Antibody recognition of a helical surface on a HEPN domain protein

A helical surface that mixes exposed hydrophobic side chains with acids and amides poses a double problem: a binder must cover the nonpolar patches while compensating the polar groups it takes out of water. Here the surface belongs to a bacterial RiboL-PSP-HEPN domain-containing protein, and the binder is an antibody Fv. The structures and binding effects described, however plausible, are computed rather than measured.

Target: MANQVKFRFYEEILSESQASVFNGNLRRAVLELAIACELATKQSFFGEASRAGLAFEYLEDKGRVNVKVLDLITGVAVQVIGQSFKDFDKNAYIDIDHLFRCRNKVAHRGEPKFKDDTGKEYEISEEILQRWWDSAEKLFRWLDSF

Starting design: VH: QVQLQESGPGLVAPSQSLSITCTVSGFSLTSHVVNWVRQPPGKGLEWLGMINPFGATGYNSALKSRLSISKDNSKSQVFLKMNSLHTDDTARYYCARIDSVALDYWGQGTTLTVSS VL: DIVLTQSPASLSASVGETVTITCRASGNIFSQLAWYQQKQGKSPQLLVYSASKLGDGVPSRFSGSGSGTQYSLKINSLQPEDFGSYYCQHLSILTSTFGGGTKLEIK

A model of the two together, with the target as the first chain:
Amino acid sequence: MANQVKFRFYEEILSESQASVFNGNLRRAVLELAIACELATKQSFFGEASRAGLAFEYLEDKGRVNVKVLDLITGVAVQVIGQSFKDFDKNAYIDIDHLFRCRNKVAHRGEPKFKDDTGKEYEISEEILQRWWDSAEKLFRWLDSF
Amino acid sequence: QVQLQESGPGLVAPSQSLSITCTVSGFSLTSHVVNWVRQPPGKGLEWLGMINPFGATGYNSALKSRLSISKDNSKSQVFLKMNSLHTDDTARYYCARIDSVALDYWGQGTTLTVSS
Amino acid sequence: DIVLTQSPASLSASVGETVTITCRASGNIFSQLAWYQQKQGKSPQLLVYSASKLGDGVPSRFSGSGSGTQYSLKINSLQPEDFGSYYCQHLSILTSTFGGGTKLEIK
């Protein structure tokens, strides 16, 4: 009951992102997909009291005051559940990282672009969003596995 | 009023190519995604592919090597092309529009028979 | 690729009965599921989108539910016009698939 309600909320945002792609609004689609990933991740680590305590303890030890999705699915996840998402699926992790880089470019400059680790810049497309969508689904399934 | 109408050859020999046209009215191809779906006689719906407002396409993975979807925005027309036809391609072919996240308007369909 | 399995493949029921049709996905589809009704000789018509939201003009006796890999369409108090075939569909950004369909016949 409670878990079903929580998953449905981020699924509503995910549906909004899909509709934004179909309407050709890729900037909005990126923002919405990133929000869906953030909601699902934070709910998994902070919506259950035993995990929430461990996650906060780790973040305090690292001196971090902002809760970032990439920190939750790597260092915090190792502390809380013994496995990082990066170790689970490196390619999906890279896609999530690129999604959040693009979200930041959209938010700060209005530009639907991102750079990879070599500094090469890419412009968002429906094909890239489909890949990020597939990787977000892997993230959600991984979050459901513990 | 939103409307989609398919037109095609009706009868085609095996190994030949199919070309079906979807003519739309009441909306712009620059604002909505259009899908192609087929239904063999007495069988279920099978998704074939889609084309978005910017011309990006997606295809059913089992049929991808034989399918091509294109459009002409100024004529309000979407085109489905399928190569290397065989009798299993006999079906009613529909075009349909996405609104939000579902197919809200469908054409009446056009029947294709593949027979020697 | 996501595979959708509908059950039952066919169903007989009487006017006034309540029926439930199910659609199971081979992987989590996050409520990205639509239901369509197709009457004999007609084009499909949208009933439900996003798993549980009714399309415009769809009677309230239809309802969709489910999450994850399990989804259902419920039809309360069947009317004569409800007999026909029902299909679930998963629609992603550049891909889609339909369930195999459920034929609803008068008993």

Binder residues carry H: or L: for the heavy or light chain, and target residues have no prefix. Numbering is sequential along each chain, not by an antibody scheme.

At the start, H:V33, H:I98 and L:L91 gather around F22, while L:F30 lies against E11, L14, E137 and F140. Hydrogen bonds reach E11, Q18, E126 and Q130. Each step is compared with the baseline, the best design so far.

Were the binder to take on L:Q32E, the predicted result would be a large loss of binding. This CDR-L1 glutamine rests against W133, and with glutamate no reliable pose emerges. The shape hardly changes, so the likely cost is a negative charge near E137. Glutamine stays.

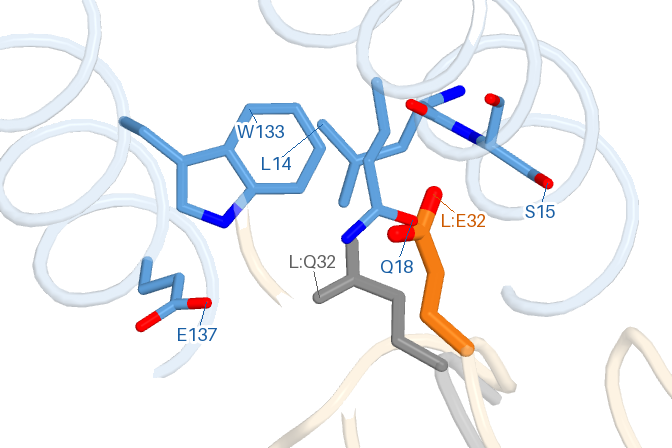
L:Q32E overlaid on the earlier pose near Q18, W133 and E137, with the old side chain gray, the new one orange and target residues blue. Each close-up shows one of several predicted models, with close polar atoms joined by dashes; the discussion ignores those that don't recur across predictions.

Note on L:S92N: predicted binding goes up. In CDR-L3, serine's hydrogen bond to Q130 gives way to one from asparagine to W133. The larger side chain may simply reach the tryptophan more easily. The mutation enters the baseline.

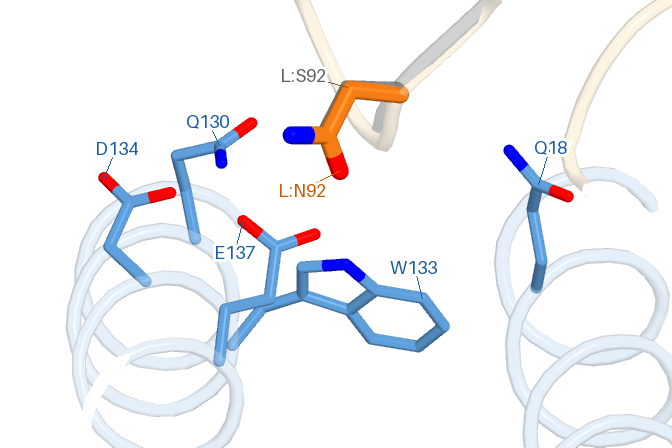
L:S92N among Q18, Q130, W133 and D134.

Here is the call for H:F54L: predicted binding is up. The CDR-H2 phenylalanine lies against G24, whereas leucine also meets L26 and E126. Elsewhere, H:P53 gains contact with F22 and L:F30 with R141. A smaller, branched side chain apparently settles into this spot better than a flat ring, and leucine is kept.

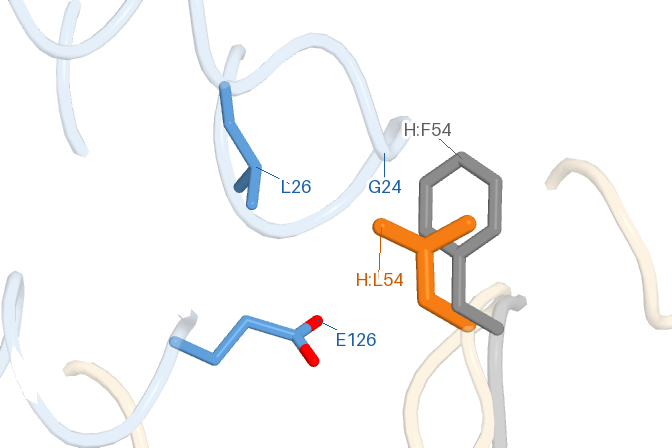
H:F54L beside G24, L26 and E126.

Were the binder to adopt H:T30V, H:A56I and L:T95V together, binding would be expected to fall sharply. Beforehand, H:T30 in CDR-H1 has no lasting contact, H:A56 in CDR-H2 sits against E126, and L:T95 in CDR-L3 grazes Q130. The variant cannot be placed with confidence. Isoleucine may crowd E126, but the mutations are not separable, and all are dropped.

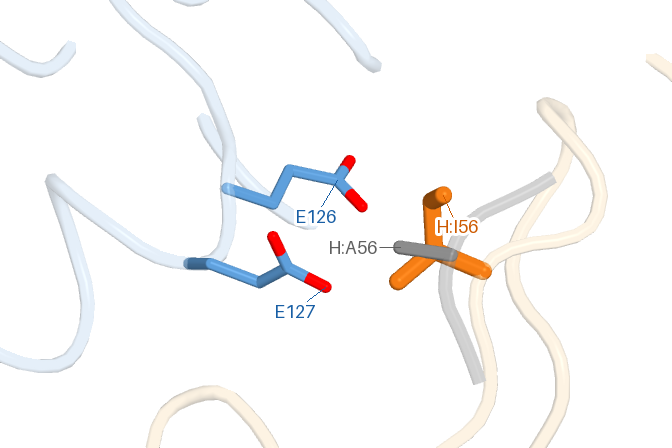
H:A56I beside E126 and E127.

Note on H:S31D with L:F30Q and L:S31G: computed binding drops steeply. In the baseline, H:S31 in CDR-H1 only brushes F22 and N23, while in CDR-L1 the ring of L:F30 covers the patch around L14 and F140 and L:S31 hydrogen bonds to E11. No dependable pose remains. Losing the ring and hydroxyl is a plausible cause, though the new acid could contribute. The baseline stands.

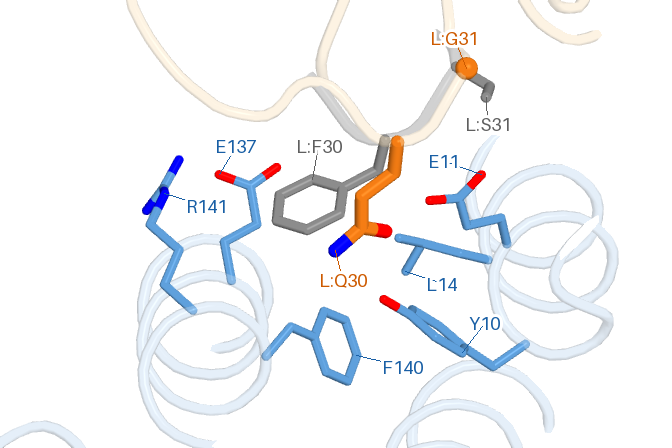
L:F30Q and L:S31G overlaid on the earlier pose near E11, L14, E137 and F140.

For L:L91Y, the call is that predicted binding is down. This CDR-L3 leucine presses on F22 and makes a backbone hydrogen bond to Q18; tyrosine gives up both and merely skims Q18. L:N92 gains bonds to Q18 and Q130, but H:N52 loses its packing against E126. The rigid ring probably fits poorly beside F22, and leucine remains.

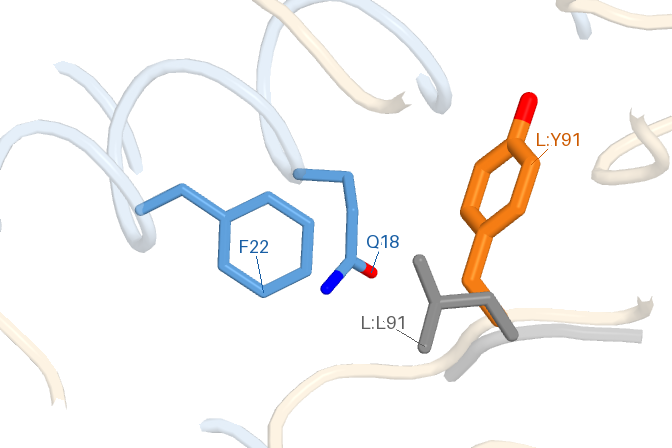
L:L91Y beside Q18 and F22.

Were the binder to take on H:I98F, the modelled result would be much weaker binding. Isoleucine in CDR-H3 is part of the cluster around F22, and with phenylalanine the complex has no convincing arrangement. Both side chains are hydrophobic, which points to size or shape as the difficulty. The mutation is discarded.

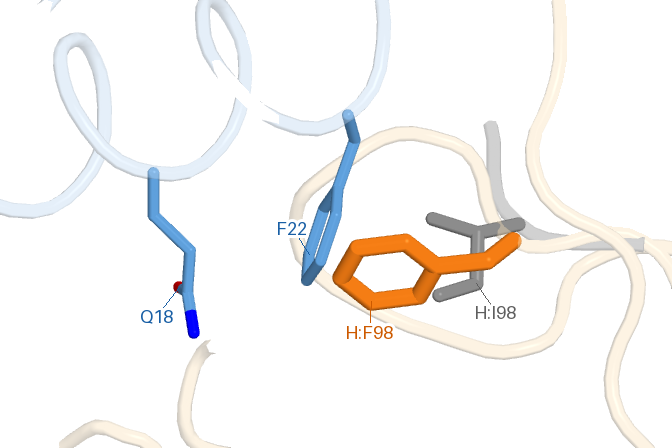
H:I98F overlaid on the earlier pose near Q18 and F22.

Note on H:P53V: modelled binding rises. Proline's contact with F22 is exchanged for a backbone hydrogen bond to E126. H:L54 gains a similar bond and H:A56 meets E127, although H:N52 loses its bond to E126. Replacing proline frees a backbone NH and relaxes CDR-H2, which may help the loop close around the acid. Valine joins the baseline.

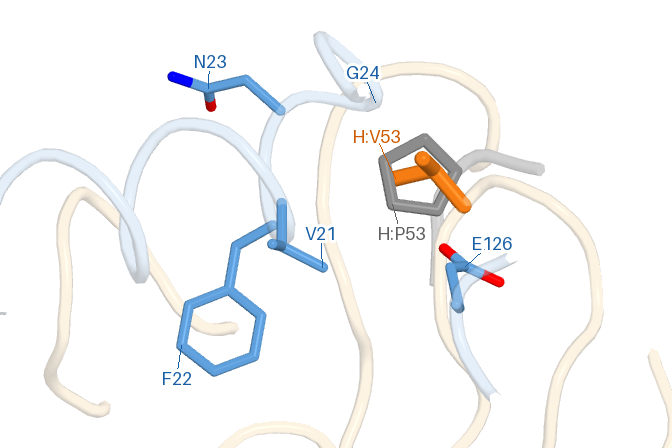
H:P53V near F22, N23, G24 and E126.

Here is the call for H:N52T, H:S100T and L:L91R together: predicted binding is up. H:T52 adds a hydrogen bond to E126 where asparagine only packs, while the backbone bonds from H:V53, H:L54 and H:A56 to that acid disappear. H:T100 in CDR-H3, like serine, hardly reaches A19 and F22. L:R91 preserves leucine's contacts with Q18 and F22, presumably using its flexible aliphatic stem against the ring. New packing also appears between H:M50 and F22, H:L54 and G24, and L:S31 and E11. All three mutations are carried forward, with no way to assign individual credit.

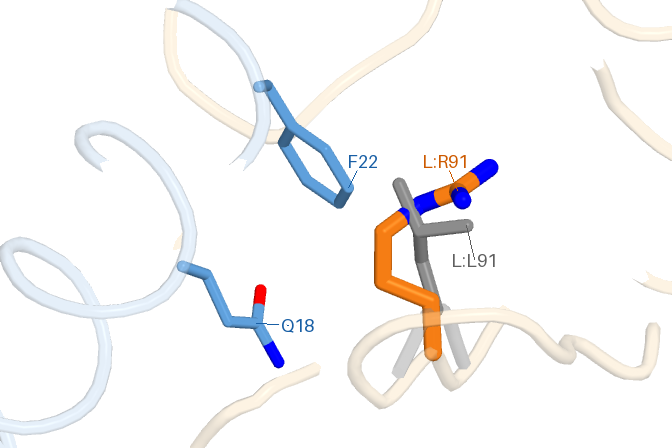
L:L91R beside Q18 and F22.

Were the binder to acquire H:V53F, H:T100V and L:H90R, the expected result would be a loss of binding. H:F53 turns light contact with N23 and G24 into packing, but H:L54 loses G24. H:V100 stays marginal. In CDR-L3, L:R90 forms a salt bridge with E137, which histidine only grazes, yet also approaches the positive R141; L:N92 gains a bond to D134. Repulsion or a disturbed CDR-H2 may outweigh the gains, and none of these mutations is kept.

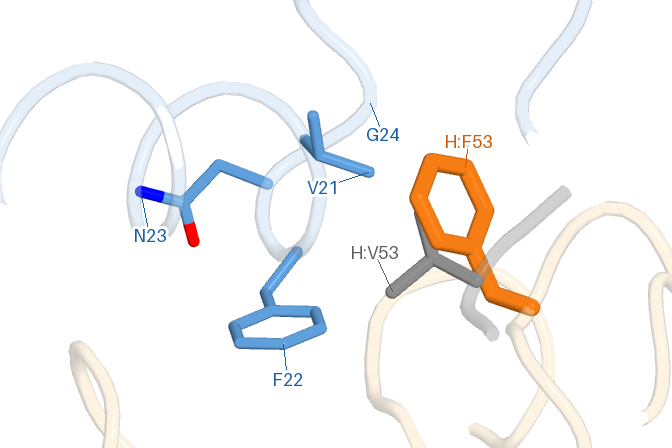
H:V53F near V21, F22, N23 and G24.

Note on H:T100Y: predicted binding stays about level. Where threonine brushes A19 and F22, tyrosine lies along S15, E16 and A19 and hydrogen bonds to E16. H:V101 also reaches S15, and L:Q32 bonds to Q18. These added contacts do not explain the flat result. The baseline retains threonine.

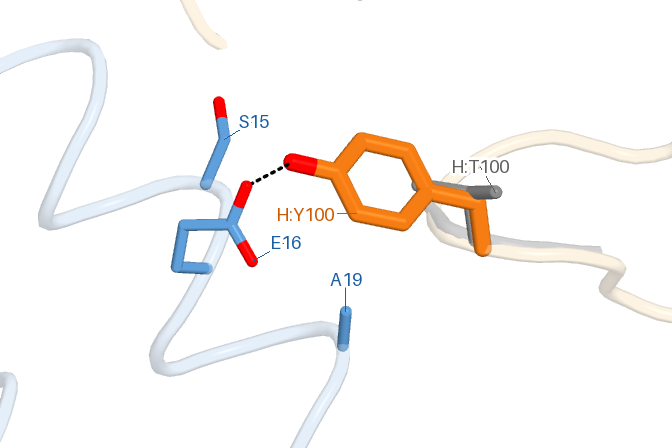
H:T100Y beside S15, E16 and A19.

For L:N92L, the call is that computed binding is essentially flat. Asparagine, which by now packs against W133, yields to a leucine in glancing contact with that ring and its surroundings. H:V101 gains F22, while L:N28 loses a hydrogen bond to D144. A polar group thus seems dispensable here, and the earlier gain over serine may owe more to size. Asparagine stays.

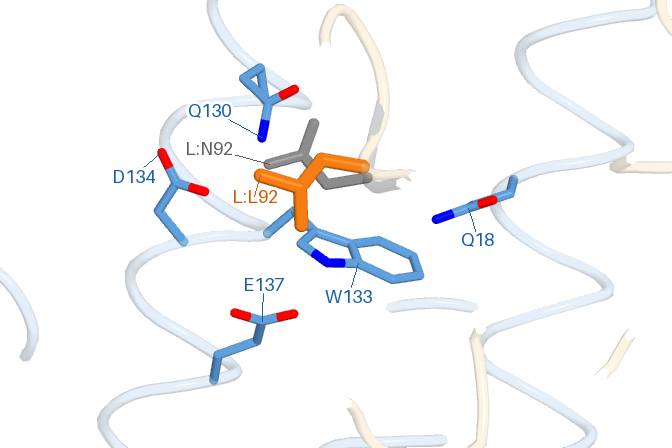
L:N92L among Q18, Q130, W133, D134 and E137.

Were the binder to take on L:F30Y, the prediction would be little change in binding. Tyrosine keeps the contacts with Y10, E11, L14, E137 and F140 but not R141, and L:N28 loses its bonds to R141 and D144. The shared aromatic ring appears to do the important work. The baseline is unchanged.

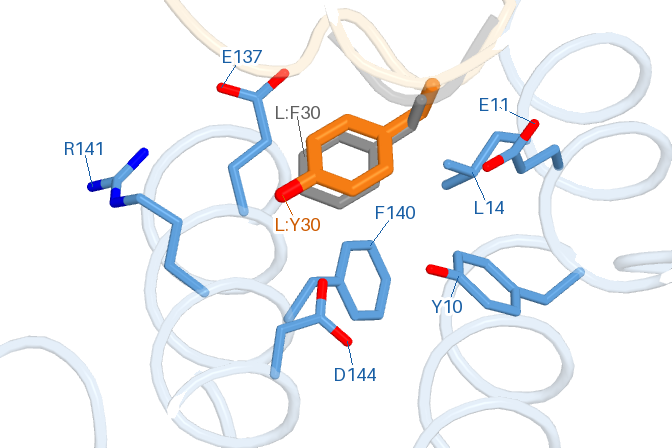
L:F30Y near Y10, E11, L14, F140 and R141.

Note on H:T52I with L:N28H and L:S31Y: predicted binding goes far down. H:I52 touches F22 and E126 but lacks threonine's hydrogen bond to the acid. In CDR-L1, L:H28 forfeits the bonds to R141 and D144. L:Y31 trades bonds to R8 and E11 for one to the K6 backbone and lies against F7 and E11, while L:F30 loses Y10, E11 and R141. Lost polar pairings and a displaced ring probably share the blame, and the set is rejected.

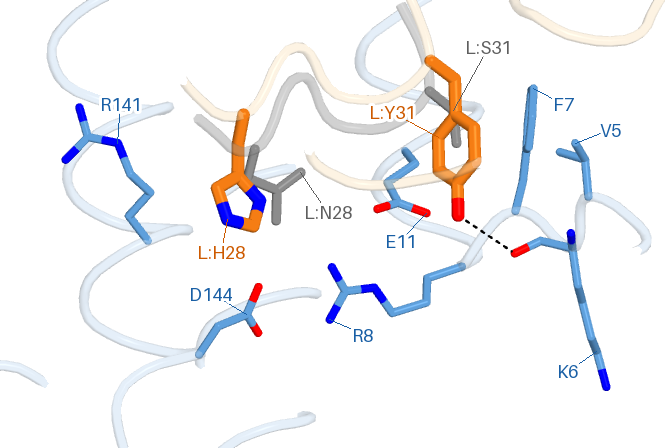
L:S31Y and L:N28H near K6, F7, R8, E11, R141 and D144.

The best design overall carries H:N52T, H:P53V, H:F54L, H:S100T, L:L91R and L:S92N. It is predicted to bind far better than the start, with a confidently modelled interface.

Final design: VH: QVQLQESGPGLVAPSQSLSITCTVSGFSLTSHVVNWVRQPPGKGLEWLGMITVLGATGYNSALKSRLSISKDNSKSQVFLKMNSLHTDDTARYYCARIDTVALDYWGQGTTLTVSS VL: DIVLTQSPASLSASVGETVTITCRASGNIFSQLAWYQQKQGKSPQLLVYSASKLGDGVPSRFSGSGSGTQYSLKINSLQPEDFGSYYCQHRNILTSTFGGGTKLEIK

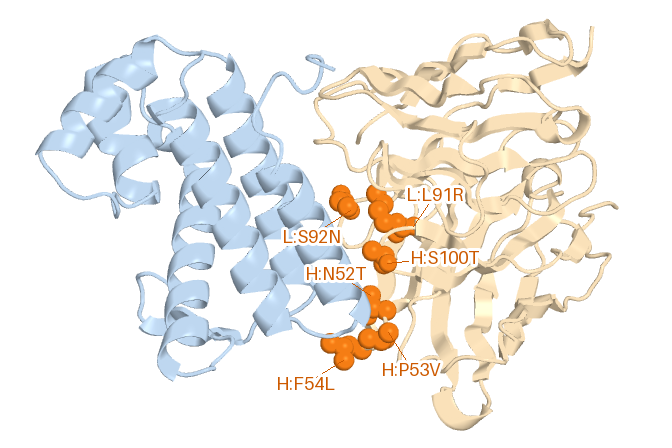
The whole final complex, with the target pale blue, the binder pale orange and side chains that differ from the start as orange spheres.

Against this target, the predictions favor aliphatic packing around F22, supplied by H:V33, H:M50, H:I98 and probably the stem of L:R91. Near G24, L26 and E126 they favor leucine at H:54 and valine over proline at H:53, with a hydrogen-bonding threonine at H:52 and a small alanine at H:56 present in the best design. CDR-L3 holds Q130 through backbone bonds at L:I93 and L:L94, and a medium-sized residue at L:92 suits W133. The patch around L14 and F140 accepts phenylalanine or tyrosine at L:30, flanked by small polar residues at L:28 and L:31 that pair with the target's charged rim.

The predictions argue against aromatic bulk at H:98 or L:91 and against an acid at L:32. Less certainly, because the mutations come in groups, they discourage removing the L:30 ring or its polar neighbors. Added contact, as at H:100, does not by itself raise predicted affinity.